# Mutating a nanobody against a bacterial DUF4440 domain-containing protein

Target sequence: MSHRHLLLLLMFAVSAFTSTGHAFGQSGPPLPPSDELHREIAAMDSVMFSTFNRGDLNQLKTLFTRDLEFYHDKSGLTSYDENMAAFEELFSRGNGLTRELVPGSLEVYPIPGYGAIEVGKHTFCHDTAKGEDCGTFPFVQVWRKVGDTWKVSRVISYGH

Starting nanobody, numbered sequentially along its chain: QVQLQESGGGLVQPGGSLRLSCAASGRTDVAFGSGWFRQAPGKGREFVASIYIKTGITDYTDSVKGRFTISRDNAKNTMYLQMNNLKPEDTATYYCARPVFLGSGSSLGGYLHWGQGTQVTVSS

A model of the two together, with the target as the first chain:
Amino acid sequence: MSHRHLLLLLMFAVSAFTSTGHAFGQSGPPLPPSDELHREIAAMDSVMFSTFNRGDLNQLKTLFTRDLEFYHDKSGLTSYDENMAAFEELFSRGNGLTRELVPGSLEVYPIPGYGAIEVGKHTFCHDTAKGEDCGTFPFVQVWRKVGDTWKVSRVISYGH
Amino acid sequence: QVQLQESGGGLVQPGGSLRLSCAASGRTDVAFGSGWFRQAPGKGREFVASIYIKTGITDYTDSVKGRFTISRDNAKNTMYLQMNNLKPEDTATYYCARPVFLGSGSSLGGYLHWGQGTQVTVSS
Repeated sequence: MSHRHLLLLLMFAVSAFTSTGHAFGQSGPPLPPSDELHREIAAMDSVMFSTFNRGDLNQLKTLFTRDLEFYHDKSGLTSYDENMAAFEELFSRGNGLTRELVPGSLEVYPIPGYGAIEVGKHTFCHDTAKGEDCGTFPFVQVWRKVGDTWKVSRVISYGH
Repeated sequence: QVQLQESGGGLVQPGGSLRLSCAASGRTDVAFGSGWFRQAPGKGREFVASIYIKTGITDYTDSVKGRFTISRDNAKNTMYLQMNNLKPEDTATYYCARPVFLGSGSSLGGYLHWGQGTQVTVSS
């Protein structure tokens, strides 16, 4: 059983939109994202991927909405159940795969009445006989505010 | 959990054909794609072809386009690589692999599960 280098086909595509985030309120020029919203999403990103890095499937399952849609330009549209089954297989095999957010790369945009858009870059690494093998990719996630917590409802990946 | 077994390798003359098979067993309901890689003596593993299970979209390294065809039989949990017009530079151990997450295209690091390999030798 040879082991694999992590490279996902998780080639996260960055949306083509460019944004200059703005504070919301008046009809003037676009404003930067709220510092508070940015901090909340950054904290949730940290929770999600520390959970991923520990292989904690039970907790990870709670961080997605049941109507999850993962849009991928090669794999197609995948559901909550399909993605949770893929996480289960990943964690049962175990190859030391980890994910880290690239410092300073996170952008957050509000979706009034729903949640937030997260855009950033992250690095996935796993161990090999020669040391770590790593790749850095852009990503887009949509978070939904559900009661007092946040869950990912959409992942968008393209350019594969 | 997932176990992969390649078969169909052998010795063949230039211009000949072989069909490789990759049978999957165990937890097969989590597969989103599959790939073939090859490794010649003294070289690293290199990408040959991939297929995405749901869409049937395929990709090939340039040196095999038009000669190799990847396909699947989802009912049998089996992936195939039809290799036509074989050349000496195709000589390698061929490995099938399953991706880490949602399919991995051409990159080695995106594949978690690997078979044992099957030898293909193309010589006059």

All structures and binding effects here come from computation, not measurement.

## Trial 1: Ile57→Asp + Val100→Trp

What do an acid in CDR2 and a bulky ring in CDR3 do?

Result: The pair is predicted to weaken binding greatly. Ile57 rested against the target's Lys74, and Val100 against its Leu6 and Leu90. The variant has no reliable pose, so neither mutation can be singled out.

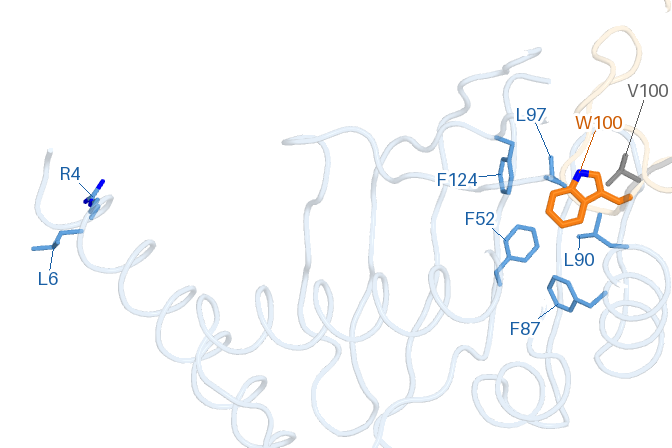
Val100→Trp near the target's Leu6, Phe87 and Leu90, with the old side chain gray, the new one orange and target residues blue. The close-ups each come from a single predicted structure, whose polar contacts are dashed; the text goes by what most predictions agree on, which may be fewer bonds.

## Trial 2: Lys54→Arg + Phe101→Pro + Ser104→Asn + Leu108→Gly

How do changes across CDR2 and CDR3 fare?

Result: They are expected to hurt badly, and the model finds no convincing placement. Lys54 formed a salt bridge with the target's Glu82, and Phe101 lay against its Leu10, Ala86 and Phe87. The other two residues contributed little contact. Losing the aromatic ring is one plausible cause.

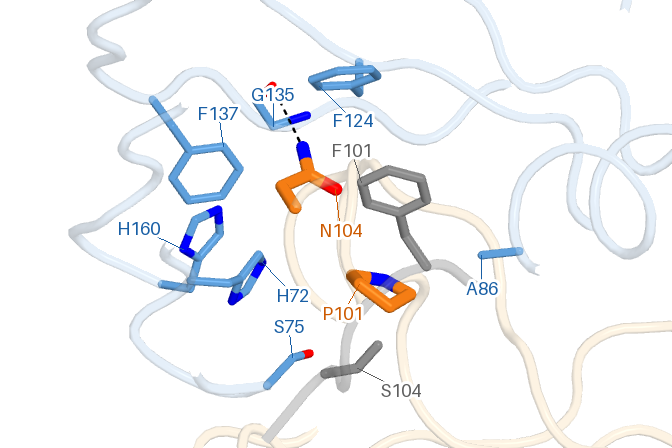
Phe101→Pro + Ser104→Asn, with the target's Ala86, Phe124 and Phe137.

## Trial 3: Tyr52→Trp

Does a larger aromatic suit this CDR2 position?

Result: Tryptophan is predicted to strengthen binding, and this becomes the working design. Like tyrosine, it lies against the target's Lys74 and Ser75, where a broader ring may cover the loop better. The pose shifts: the binder's Asp59 gains a salt bridge to target Lys74, and its Ser107 a hydrogen bond to target Asp133.

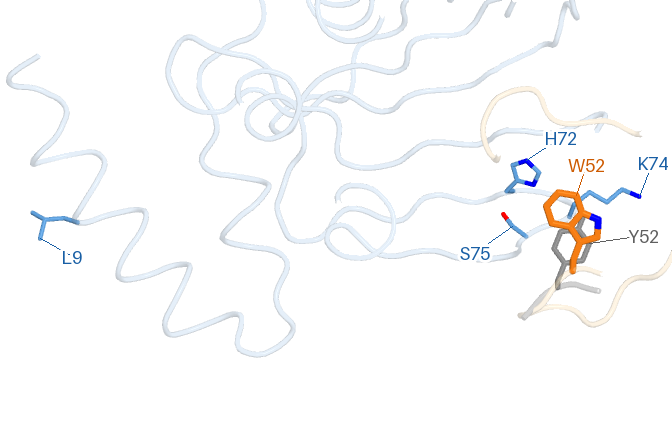
Tyr52→Trp beside the target's His72, Lys74 and Ser75.

## Trial 4: Phe32→Tyr + Gly109→Asp + Gly110→Leu + Leu112→Glu

What follows from a CDR1 hydroxyl, plus two acids and a leucine in CDR3?

Result: This variant is less likely to bind, by the model. The pose moves, and binder residue 32 leaves the target's Ser75, Thr78 and Ala86 for Arg93. Leu110 reaches the target's Phe124 and Phe137, and Glu112 pairs with its Arg93. However, Asp109 sits near target Asp133, and repulsion may offset those gains.

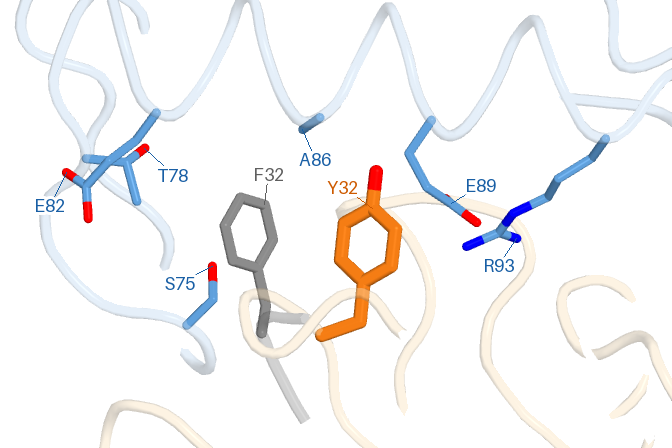
Phe32→Tyr, with the target's Ser75, Thr78, Ala86 and Arg93.

## Trial 5: Asp29→Pro + Thr55→Asn + Arg98→Pro + Gly103→Ala

Can the loops take two prolines and two modest substitutions?

Result: The set is far inferior by the score, with no dependable pose. Of the original residues, only Thr55 made a firm contact, a hydrogen bond to the backbone of target Lys74. The prolines may distort the loops, though that is an inference.

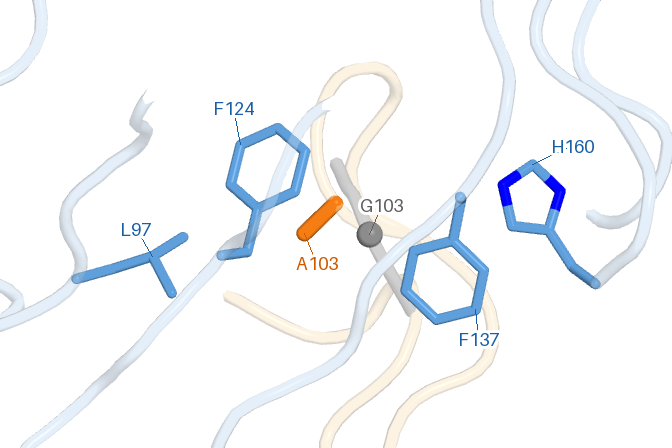
Gly103→Ala near the target's Phe124, Phe137 and His160.

## Trial 6: Trp52→Asp

What happens when an acid replaces this CDR2 ring?

Result: Predicted binding weakens sharply, and no trustworthy pose emerges. Aspartate might seem a natural partner for the target's Lys74, but tyrosine and tryptophan both offered a flat surface to Lys74 and Ser75. That packing appears to matter more than opposite charge.

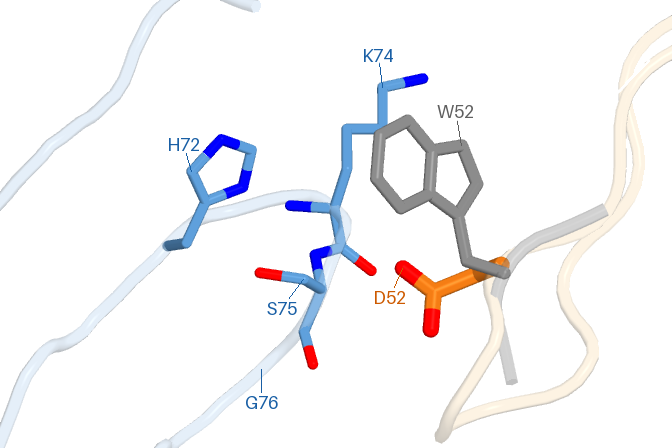
Trp52→Asp laid onto the earlier design's pose, beside the target's His72, Lys74 and Ser75.

## Trial 7: His113→Lys

How does lysine fare at the end of CDR3?

Result: It is expected to hurt. His113 hydrogen-bonded to the target's Arg93, whereas lysine only leans against it. The lost bond and two neighbouring positive charges are likely explanations.

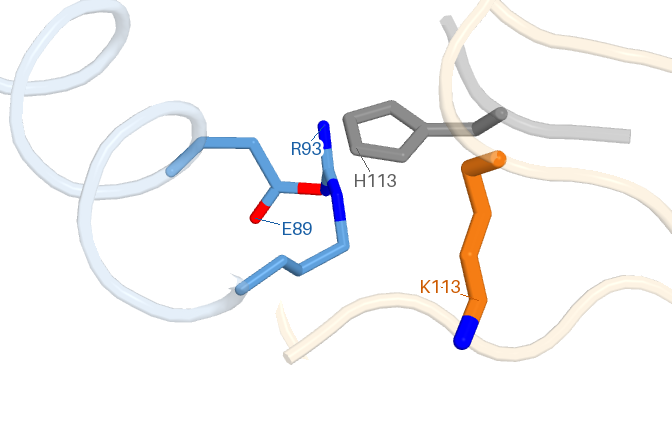
His113→Lys with the target's Glu89 and Arg93.

## Trial 8: Leu102→Phe + Gly103→Asp

What do a ring and an acid bring to the middle of CDR3?

Result: Predicted binding is essentially unchanged, and neither mutation is kept. Binder residue 102 trades the target's Phe52, Phe70 and Phe124 for Ala86, Phe87 and Leu90. Asp103 hydrogen-bonds to the target's His72, His122, Ser157 and His160. The cost of taking a charge out of water may cancel the benefit.

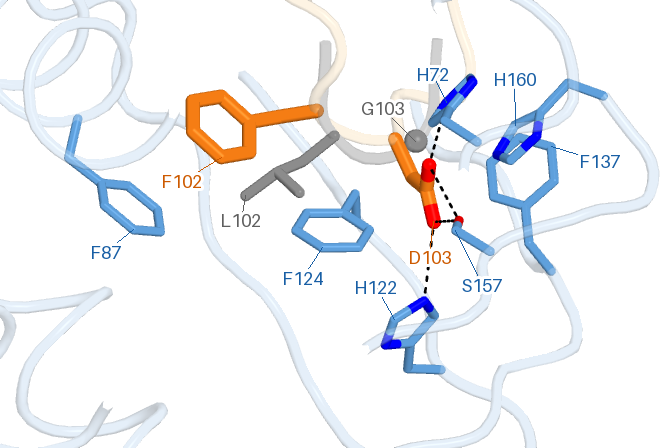
Leu102→Phe + Gly103→Asp, with the target's His72, Phe87, His122 and His160.

## Trial 9: Pro99→Leu + Leu102→Pro + Gly103→Leu + Gly109→Ile

What if CDR3 moves its proline and swaps two glycines for hydrophobic residues?

Result: The combination is expected to help, and all four mutations enter the working design. The glycines had no side chains to pack. Now Leu103 meets the target's Leu97, Phe124 and Phe137, and Ile109 meets its Leu97, Phe124 and Cys125.

Pro102 gives up leucine's aromatic neighbours for packing and a backbone hydrogen bond with target His72, while Leu99 makes no lasting contact. The binder's Phe101 also gains the target's Phe52 and Leu90. Fuller coverage of this hydrophobic surface probably explains the gain, though no single mutation can claim it.

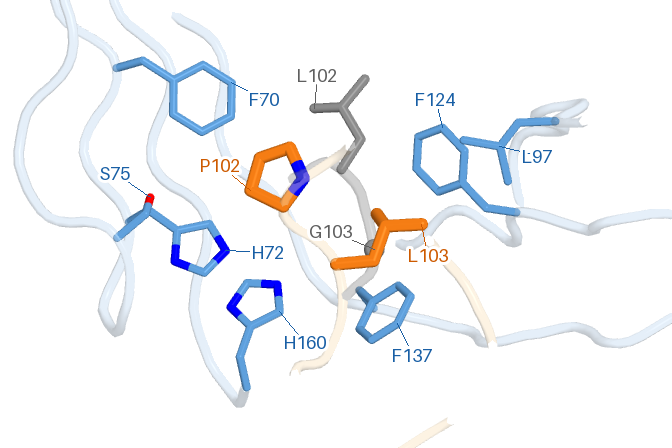
Leu102→Pro + Gly103→Leu, with the target's His72, Leu97, Phe124 and Phe137.

## Trial 10: Ile53→Trp + Gly56→Asn

What do a larger ring and an amide do in CDR2?

Result: By the model, this variant is more likely to bind, so it becomes the working design. Neither position touches the target consistently, before or after. The binder's Val100 regains target Leu90, but the contacts do not really explain the improvement.

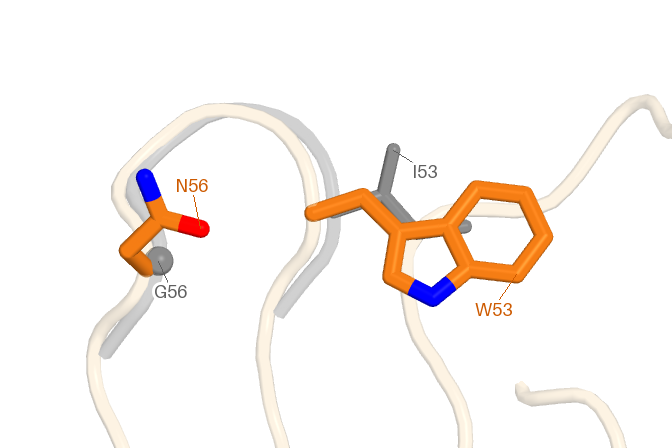
Ile53→Trp + Gly56→Asn, with no target residue close enough to draw.

## Trial 11: Phe101→Arg + Leu103→Tyr + Ser104→Gly + Leu108→Phe

How does CDR3 respond to a positive charge and relocated rings?

Result: A large loss of binding is predicted. Phe101 nestled among the target's Phe52, Phe87, Leu90, Leu97 and Phe124, of which arginine keeps only Phe87 and Leu90. Residue 104 loses target Phe137, while Tyr103 adds target His122 and Phe108 reaches target His126 and Asp133. A charge in the oily pocket is the likeliest problem.

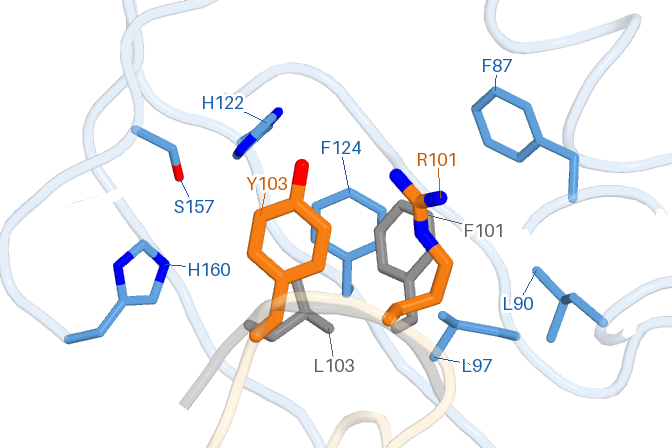
Phe101→Arg + Leu103→Tyr, with the target's Phe87, Leu90, His122 and Phe124.

## Trial 12: Phe101→Trp + Leu108→Tyr + Ile109→Gln + Gly110→Asp

What about a bigger ring at 101, with polar residues further along?

Result: The variant is inferior by the score. Trp101 keeps all of phenylalanine's partners, but Gln109 leaves the target's Leu97, Phe124 and Cys125 for Arg93 and His126. Tyr108 and Asp110 find no stable partner. The loss may come from packing surrendered at 109, or from the binder's N-terminus releasing target Arg93.

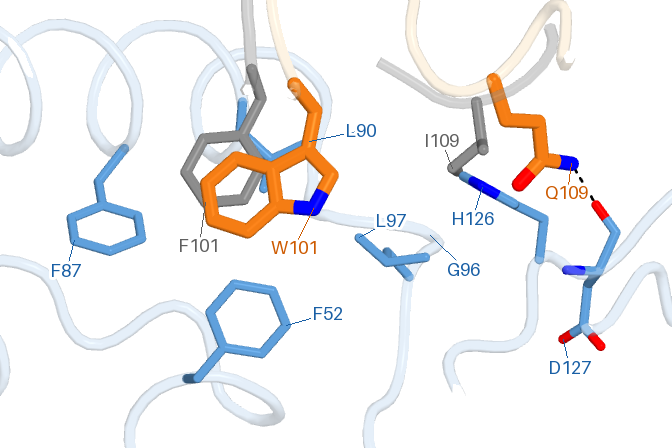
Ile109→Gln + Phe101→Trp, the old binder laid onto the new pose, with the target's Phe52, Phe87, Leu97 and His126.

## Trial 13: Arg27→Ile + Phe101→Lys + Ile109→Trp + Gly110→Ser

How do lysine and tryptophan fare in CDR3, alongside two peripheral changes?

Result: Together they are expected to hurt severely. The pose shifts, and Lys101 abandons the hydrophobic pocket to hydrogen-bond with the target's Ser75 and Thr78. Trp109 moves off target Leu97 and Phe124 toward His126, Asp133 and Phe137. Positions 27 and 110 have little contact either way. As with arginine, a charge at 101 seems poorly suited.

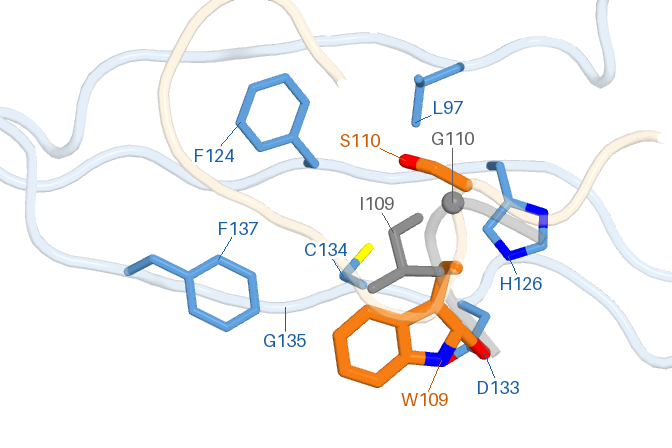
Ile109→Trp + Gly110→Ser, with the target's Leu97, His126, Asp133 and Phe137.

## Trial 14: Ile57→Ser + Pro102→Gly

What do smaller residues in CDR2 and CDR3 change?

Result: They are predicted to weaken binding. Ser57 only grazes target Lys74, which isoleucine packed against. Gly102 keeps the backbone hydrogen bond to target His72 but loses the packing, and it may loosen the loop.

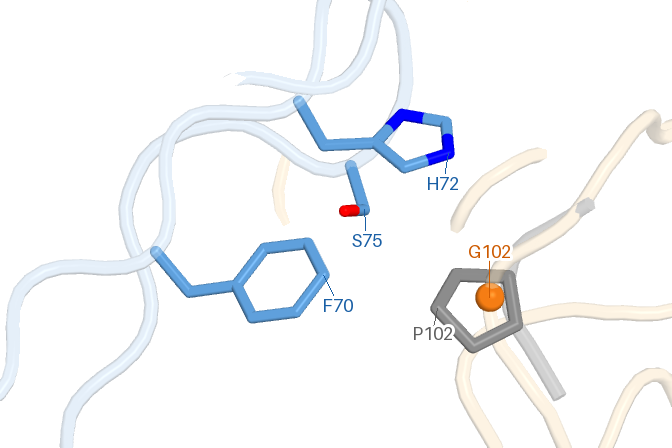
Pro102→Gly near the target's Phe70, His72 and Ser75.

## Trial 15: Val30→Pro + Trp52→Tyr + Phe101→Leu + Leu103→Asp

What comes of a CDR1 proline, two smaller side chains and an acid?

Result: The model rates this variant less likely to bind. Pro30 adds target Ala86, but Tyr52 loses target His72, and Leu101 retains only the target's Leu97 and Phe124. Asp103 trades the target's Phe124 and Phe137 for Phe70 and a hydrogen bond to Ser157. Thinner packing is a reasonable explanation, and tyrosine already trailed tryptophan at 52.

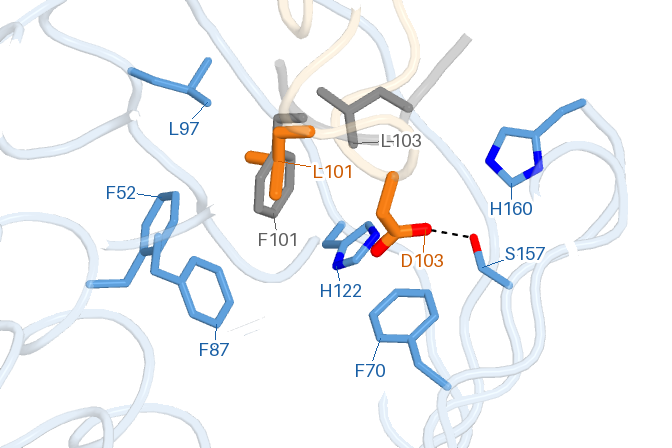
Leu103→Asp + Phe101→Leu, with the target's Phe52, Phe70, Leu97 and Ser157.

## Trial 16: Pro102→Thr + Ser104→Ala

How do threonine and alanine serve in mid-CDR3?

Result: This pair is expected to hurt. Thr102 preserves proline's contacts with target His72, while Ala104 only brushes target Phe137, where serine sat snugly. Either that loss or the missing rigidity of proline could be responsible.

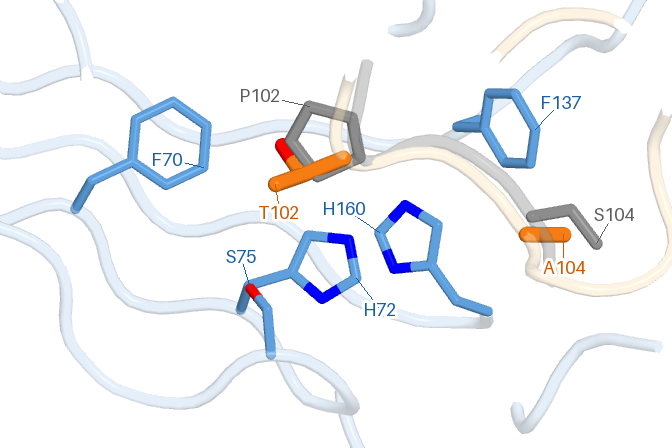
Pro102→Thr + Ser104→Ala, with the target's His72, Phe137 and His160.

## The overall best design

The working design from trial 10 is best, and is predicted to bind far more strongly than the start, with a confidently modelled interface. It carries Tyr52→Trp + Ile53→Trp + Gly56→Asn + Pro99→Leu + Leu102→Pro + Gly103→Leu + Gly109→Ile.

Final sequence: QVQLQESGGGLVQPGGSLRLSCAASGRTDVAFGSGWFRQAPGKGREFVASIWWKTNITDYTDSVKGRFTISRDNAKNTMYLQMNNLKPEDTATYYCARLVFPLSGSSLIGYLHWGQGTQVTVSS

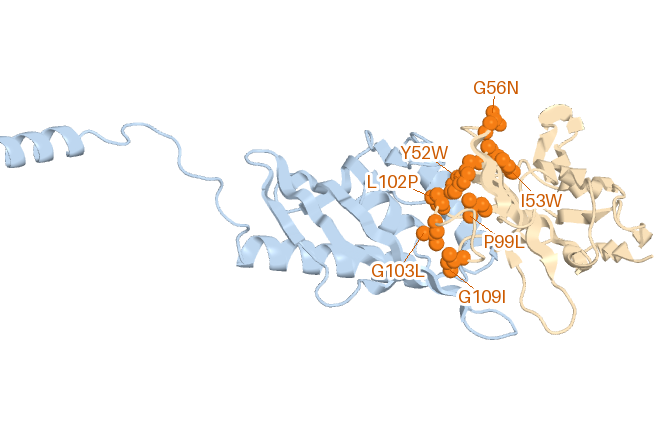
The final complex, target pale blue and binder pale orange, with side chains that differ from the start as orange spheres.

## What this target wants

The predictions favor a hydrophobic CDR3. The binder's Phe101 fills the pocket lined by the target's Phe52, Phe87, Leu90, Leu97 and Phe124. Aliphatic side chains at binder positions 103 and 109 extend that packing over the target's strands, and Pro102 sits against target His72. This evidence comes from combined mutations, so individual credit is uncertain.

Single mutations support tryptophan at binder position 52, against the target's His72–Ser75 stretch, and histidine over lysine at 113, beside target Arg93. The best design also keeps Lys54 paired with target Glu82, and Thr55 and Ile57 against target Lys74.

The predictions argue against an acid at binder position 52 and, less directly, against charged or smaller residues at 101, polar residues at 109, and trading established packing for extra hydrogen bonds.